The target is an Hsp20/alpha crystallin family protein from Haloarcula.

Target sequence: MDAQTERSPLHVSHTDHDDGWTVAVDLDSLQVSDDHVTVDIIGTEAIVAVDAPHLQTEFDIDLPAAGAVQTLRNGVLTLSQRS

Starting binder: SNNLSEEEQAVLKERKRHQRQFIMNARYLLRQMKRVSPEARRRVEDLIDELERVIIATTDFEVIDRMFEEAVAAYERVVAENQ

Backbone model:
Amino acid sequence: MDAQTERSPLHVSHTDHDDGWTVAVDLDSLQVSDDHVTVDIIGTEAIVAVDAPHLQTEFDIDLPAAGAVQTLRNGVLTLSQRS
Amino acid sequence: SNNLSEEEQAVLKERKRHQRQFIMNARYLLRQMKRVSPEARRRVEDLIDELERVIIATTDFEVIDRMFEEAVAAYERVVAENQ
């Protein structure tokens, strides 16, 4: 029986900061380019849609709070809020 | 966006999910079509690409819905041409 977060096909990490938080999503295991990935942040969720020739799927990532900023680079999606 | 009620966020999330599903399905099926002119294919693909950008850029339901309806209409014309 797998733990829901650590054994999923998607590696997600969370870091608390004094002035915010960061969630990092490692998409490298999916073997897709950043061009195949669309990220939409609605409230406290990030919806990560993957539309590649051989993989069409969607992930919901829970965030600690609304208002995250996202960066996708080299297969790593970073969702964060600082202030 | 961070001023949306929880109910509005849920409606927006589900509407965007439906629209992303259209995008993924349309792209997949367009690749299978053999009787569509290059110009018509390009027009539909451009509208689909623009819809994808609009979905993540705004929380305005009317803007999203107008772009979605335009993309669907263009796609349906291509489906008819492929007959």

Every structure and every change in binding described here is a computer prediction, not a measurement.

## Variant 1: Positions 9 and 17

What happens with Q9->M and R17->H, both in the binder's first helix? Computed binding goes down. The swaps replace a polar amide with a nonpolar chain and a long cation with a mostly neutral ring. Neither this variant nor the start can be placed reliably on the target, so contacts cannot explain the result. The start remains the working design.

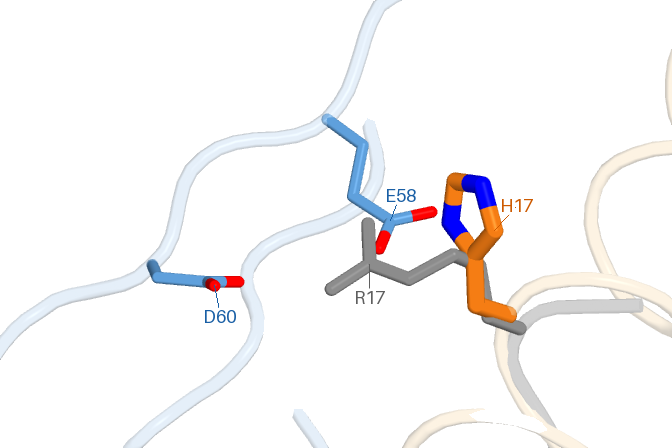
The R17->H swap near target E58 and D60, with the old side chain gray, the new one orange and target residues blue. These views use one predicted model apiece and draw its polar contacts as dashes; some don't hold up in repeat predictions, and the text doesn't count them.

## Variant 2: Positions 13 and 17

How does the same helix respond to K13->Y and R17->K? This variant is inferior by the score. Position 13 trades its charge for an aromatic ring, while position 17 stays positive. Again there is no dependable binding arrangement to interpret, before or after, and both swaps are dropped.

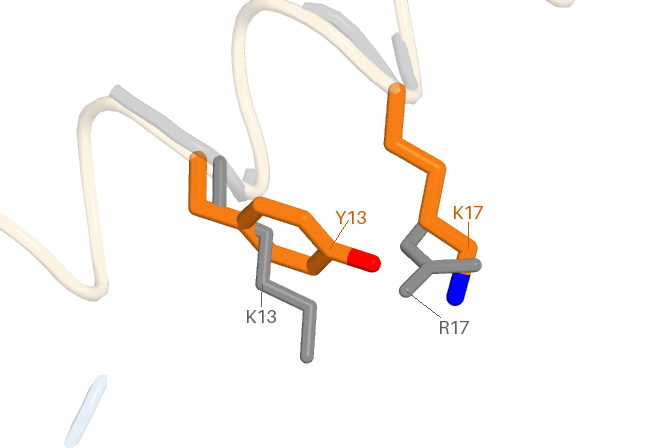
The K13->Y and R17->K swaps, with the old binder laid onto the new pose and no target residue close enough to draw.

## Variant 3: Positions 9 and 56

What about Q9->L in helix 1 together with I56->V in helix 2? Computed binding goes up, and both swaps enter the working design.

The binder now has a well-defined place on the target. Its L9 rests against target I42 and the loop residue G43, while its V56 lies against target D40 on a strand. Leucine plausibly suits the nonpolar I42 better than glutamine does, but either swap could be responsible for the gain.

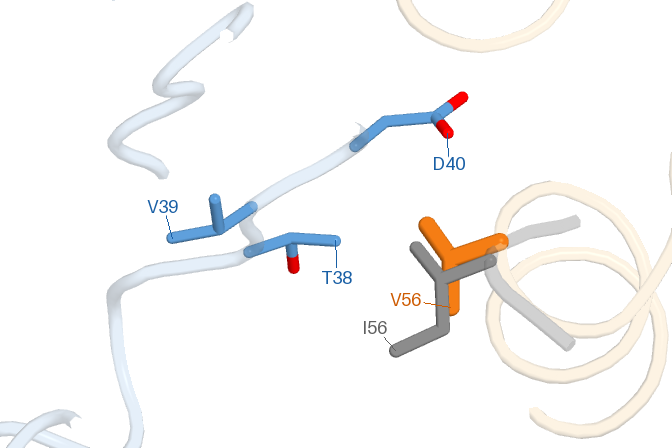
The I56->V swap beside target T38, V39 and D40.

## Variant 4: Position 55

What does I55->K do on its own in helix 2? It sends computed binding sharply down. Binder I55 only grazes target D40, and a lysine might seem a natural partner for that acid. Yet the variant loses its defined placement. Perhaps the nonpolar side chain helps hold the binder's helices together, since so faint a contact hardly explains the loss. I55 stays.

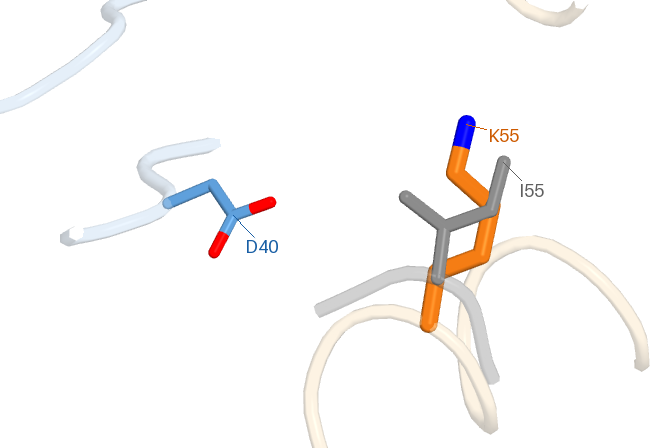
The I55->K swap near target D40, with the variant laid onto the working design's pose.

## Variant 5: Positions 24 and 27

How do two conservative swaps in helix 1, M24->I and R27->K, fare? The variant is far inferior by the score and is set aside.

In the working design, M24 lies against target D51 and Q56, and R27 forms a salt bridge with that same D51. After the swaps, no reliable complex emerges. Each new side chain keeps its chemical class but is shorter, so lost reach is one possible cause.

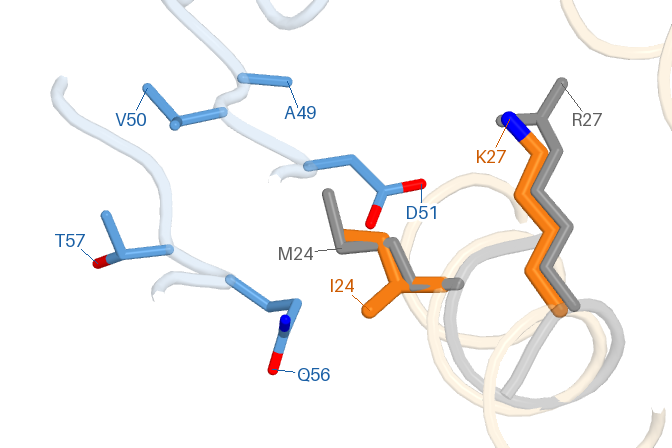
The M24->I and R27->K swaps with target A49, V50, D51, Q56 and T57.

## Variant 6: Positions 20 and 55

What follows from R20->L in helix 1 and I55->V in helix 2? Computed binding goes down steeply, and the working design stands.

Binder R20 forms salt bridges to target D40 and E58, which leucine cannot do, and the variant's position becomes uncertain. Removing a cation from between acids is a likely cost, although trimming binder I55, at the fringe of target D40, may also contribute.

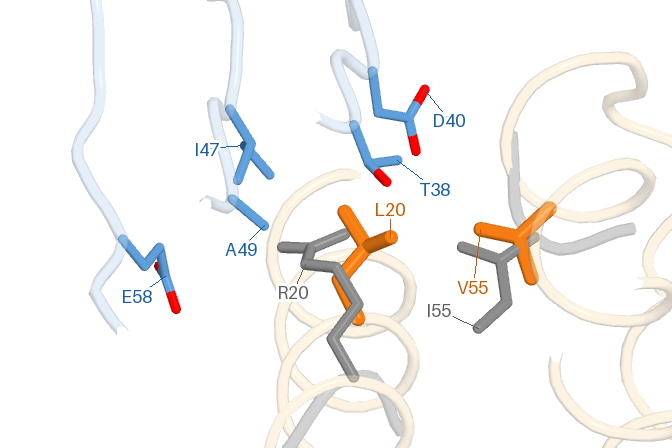
The R20->L and I55->V swaps with target T38, D40, I47, A49 and E58.

## Variant 7: Positions 13 and 55

Where do K13->R and I55->M take the design? They leave it far inferior by the score, so neither is kept.

Binder K13 does two jobs: it lies along target I42 and I47, and it pairs its charge with target E45 and D60. Arginine keeps the charge, but its broad tip may fit this spot poorly. The variant has no settled pose in which to check that idea, and the methionine replacing I55 near target D40 could share the blame.

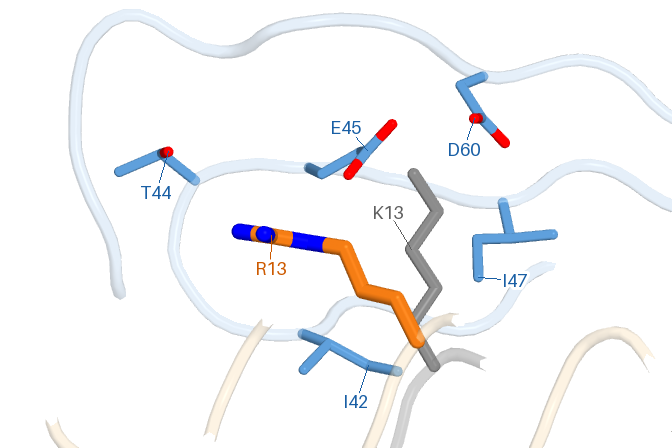
The K13->R swap among target I42, T44, E45, I47 and D60.

## Variant 8: Positions 9 and 56

What if the binder takes L9->M and V56->S? Computed binding goes down a long way, and the swaps are discarded.

The contacts of binder L9 with target I42 and G43, and of binder V56 with target D40, give way to an uncertain arrangement. Methionine is more flexible than leucine, and serine is smaller and more polar than valine, so either may loosen the packing.

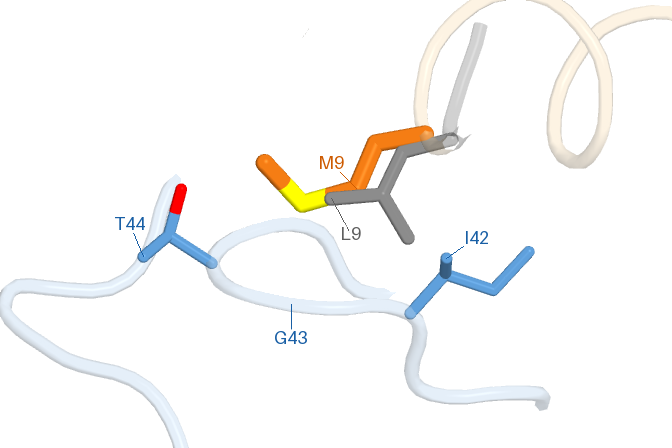
The L9->M swap beside target I42, G43 and T44.

## Variant 9: Positions 17 and 24

How does helix 1 do with two aromatic swaps, R17->Y and M24->W? By the score, the result is far inferior, and the working design is unchanged.

Binder R17 makes salt bridges with target E58 and D60, which neutral tyrosine cannot replace. Tryptophan also adds considerable bulk where binder M24 meets target D51 and Q56. With no trustworthy placement for the variant, both remain possible causes.

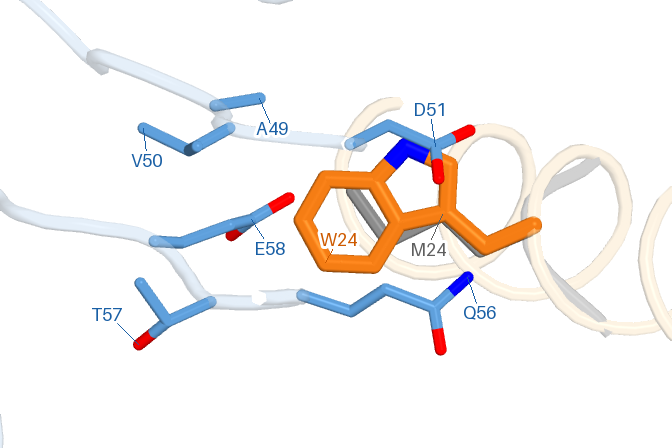
The M24->W swap with target A49, V50, D51, Q56, T57 and E58, the variant laid onto the working design's pose.

## Variant 10: Positions 24 and 56

What comes of pairing M24->I with V56->D? Computed binding goes down heavily, and the pair is dropped.

Aspartate would put a negative charge where binder V56 touches target D40, which suggests repulsion. Isoleucine may also fail to follow methionine's path to target D51 and Q56. The model no longer finds a clear way to seat the binder.

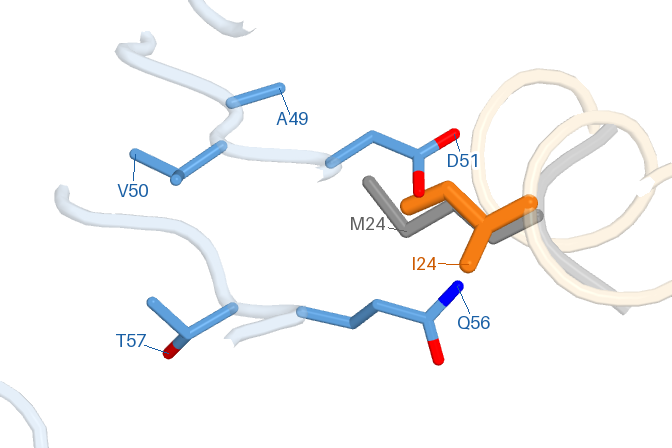
The M24->I swap with target A49, V50, D51, Q56 and T57, the variant laid onto the working design's pose.

## Variant 11: Positions 9 and 55

And if L9->V accompanies I55->K? This variant is inferior by the score and is not kept.

Valine may be too short to reach target I42 and G43 as leucine does, and lysine again replaces the isoleucine that skims target D40. The loss is smaller than with I55->K alone, but neither variant docks reliably, so contacts cannot say why.

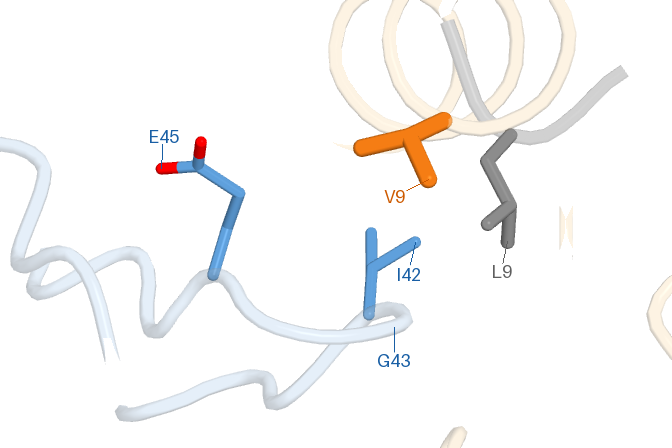
The L9->V swap near target I42, G43 and E45.

## Variant 12: Positions 24 and 56

What is the effect of M24->H with V56->K? Computed binding goes far down, leaving the working design as it is.

Lysine could in principle pair with target D40, but no convincing complex forms. Valine's compact shape may matter more there than an opposite charge. Histidine, meanwhile, puts a polar ring where methionine meets target D51 and Q56, and the two effects cannot be separated.

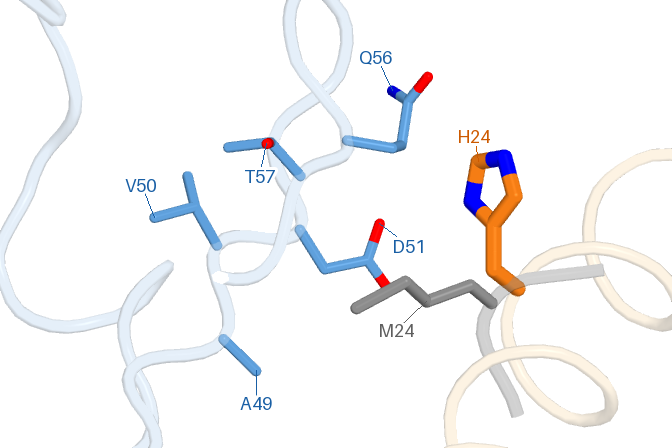
The M24->H swap with target A49, V50, D51, Q56 and T57.

## Variant 13: Positions 24 and 61

How does M24->F in helix 1 fare alongside F61->I in helix 3? The variant is superior by the score and becomes the working design.

Binder F24 keeps methionine's contacts with target D51 and Q56, adds V50 and T57, and makes a backbone hydrogen bond to Q56. A flat, nonpolar ring seems well suited to lying across these strands. Binder position 61 has no lasting target contact before or after, so F24 is the likelier contributor, though it is not tested alone.

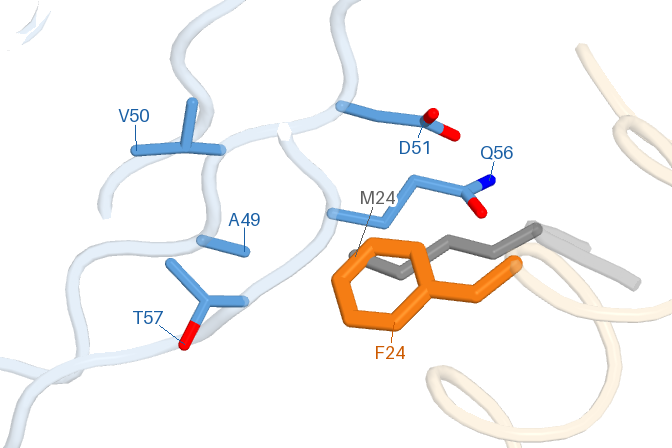
The M24->F swap with target A49, V50, D51, Q56 and T57.

## Variant 14: Positions 27 and 28

What do the neighbouring swaps R27->P and Y28->R bring? Computed binding goes down sharply, and neither is carried forward.

Proline removes the charge that pairs binder R27 with target D51, and it tends to disrupt helices. Binder Y28 only brushes target Q56, though its ring might also support the fold. The variant's place on the target is unresolved.

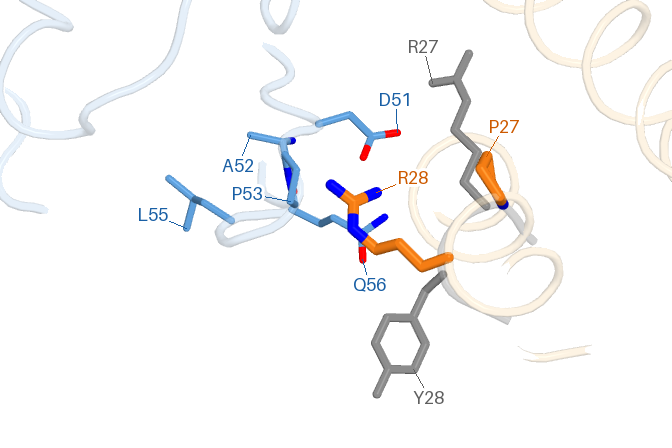
The R27->P and Y28->R swaps with target D51, A52, P53, L55 and Q56, the variant laid onto the working design's pose.

## Variant 15: Positions 55 and 74

What happens with I55->L in helix 2 and A74->V in helix 3? Computed binding goes up, and the working design takes both.

The contacts offer little explanation. Binder L55 grazes target D40 just as isoleucine does, and position 74 makes no consistent target contact in either form. Leucine's preference for helices, or altered packing within the binder, might be responsible.

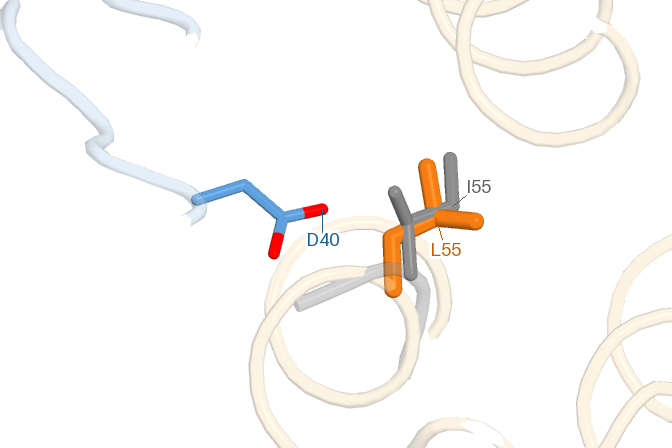
The I55->L swap near target D40.

## Variant 16: Positions 24 and 56

How does this working design respond to F24->I and V56->D? It becomes far inferior by the score, so F24 and V56 stay.

Binder F24 now spans target V50, D51, Q56, T57 and E58, with its backbone hydrogen bond to Q56, while binder V56 touches target T38 and D40. Isoleucine probably covers less of that surface, and aspartate again brings like charges together. As in variant 10, the binder has no dependable position.

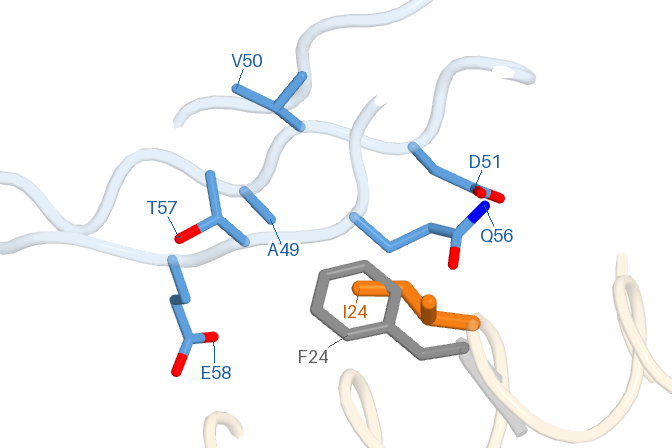
The F24->I swap with target A49, V50, D51, Q56, T57 and E58.

## Variant 17: Position 64

What does the single swap I64->M do in helix 3? Computed binding goes up, and M64 joins the working design.

Neither side chain holds a steady contact with the target. Elsewhere, binder K16 gains a contact with target I42, and binder F24 loses its contact with target V50. The benefit therefore seems indirect, perhaps arising from a small shift in how the helices sit together.

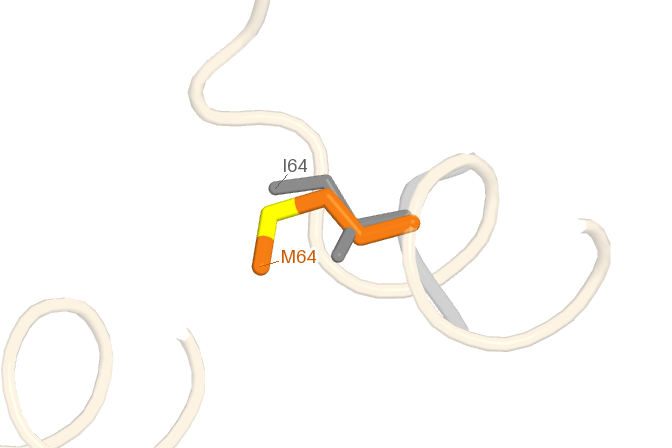
The I64->M swap, with no target residue close enough to draw.

## What this target wants

The best design is variant 17, which carries Q9->L, M24->F, I55->L, I56->V, F61->I, I64->M and A74->V. It is far superior to the start by the score, and its interface is predicted with confidence.

Final binder: SNNLSEEELAVLKERKRHQRQFIFNARYLLRQMKRVSPEARRRVEDLIDELERVLVATTDIEVMDRMFEEAVAVYERVVAENQ

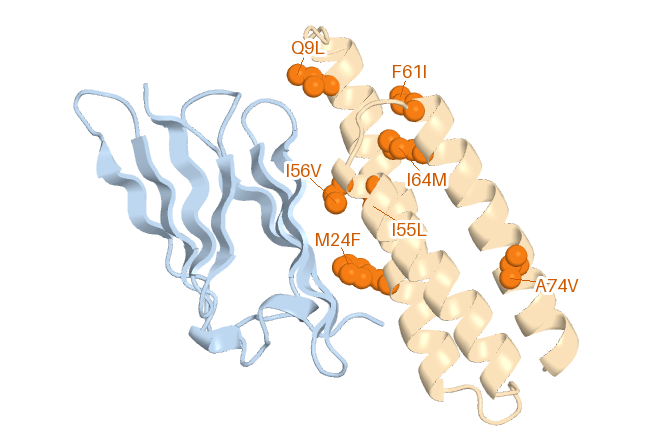
The final complex, with the target pale blue, the binder pale orange and side chains that differ from the start as orange spheres.

The predictions favor a positively charged face on helix 1, laid across the target's acidic strands. Binder K13 pairs with target E45 and D60, K16 with target D40, R17 with target E58 and D60, and R27 with target D51. Binder R20, which forms salt bridges earlier, ends up resting against target A49 and E58. From helix 2, binder E52 hydrogen-bonds to target T38, though it sits near the like charge of target D51.

Around these charges, the predictions favor particular nonpolar shapes: leucine at binder position 9 by target G43, phenylalanine at 24 across target D51 and Q56 to E58, and valine at 56 against target T38 and D40. Leucine at 55 and methionine at 64 appear to play supporting roles.

They disfavor lysine at 55, even with an acid nearby. On the less direct evidence of paired swaps, they also argue against polar or charged residues at 56, isoleucine, histidine or tryptophan at 24, and replacing the interface cations of helix 1, even with another positive residue.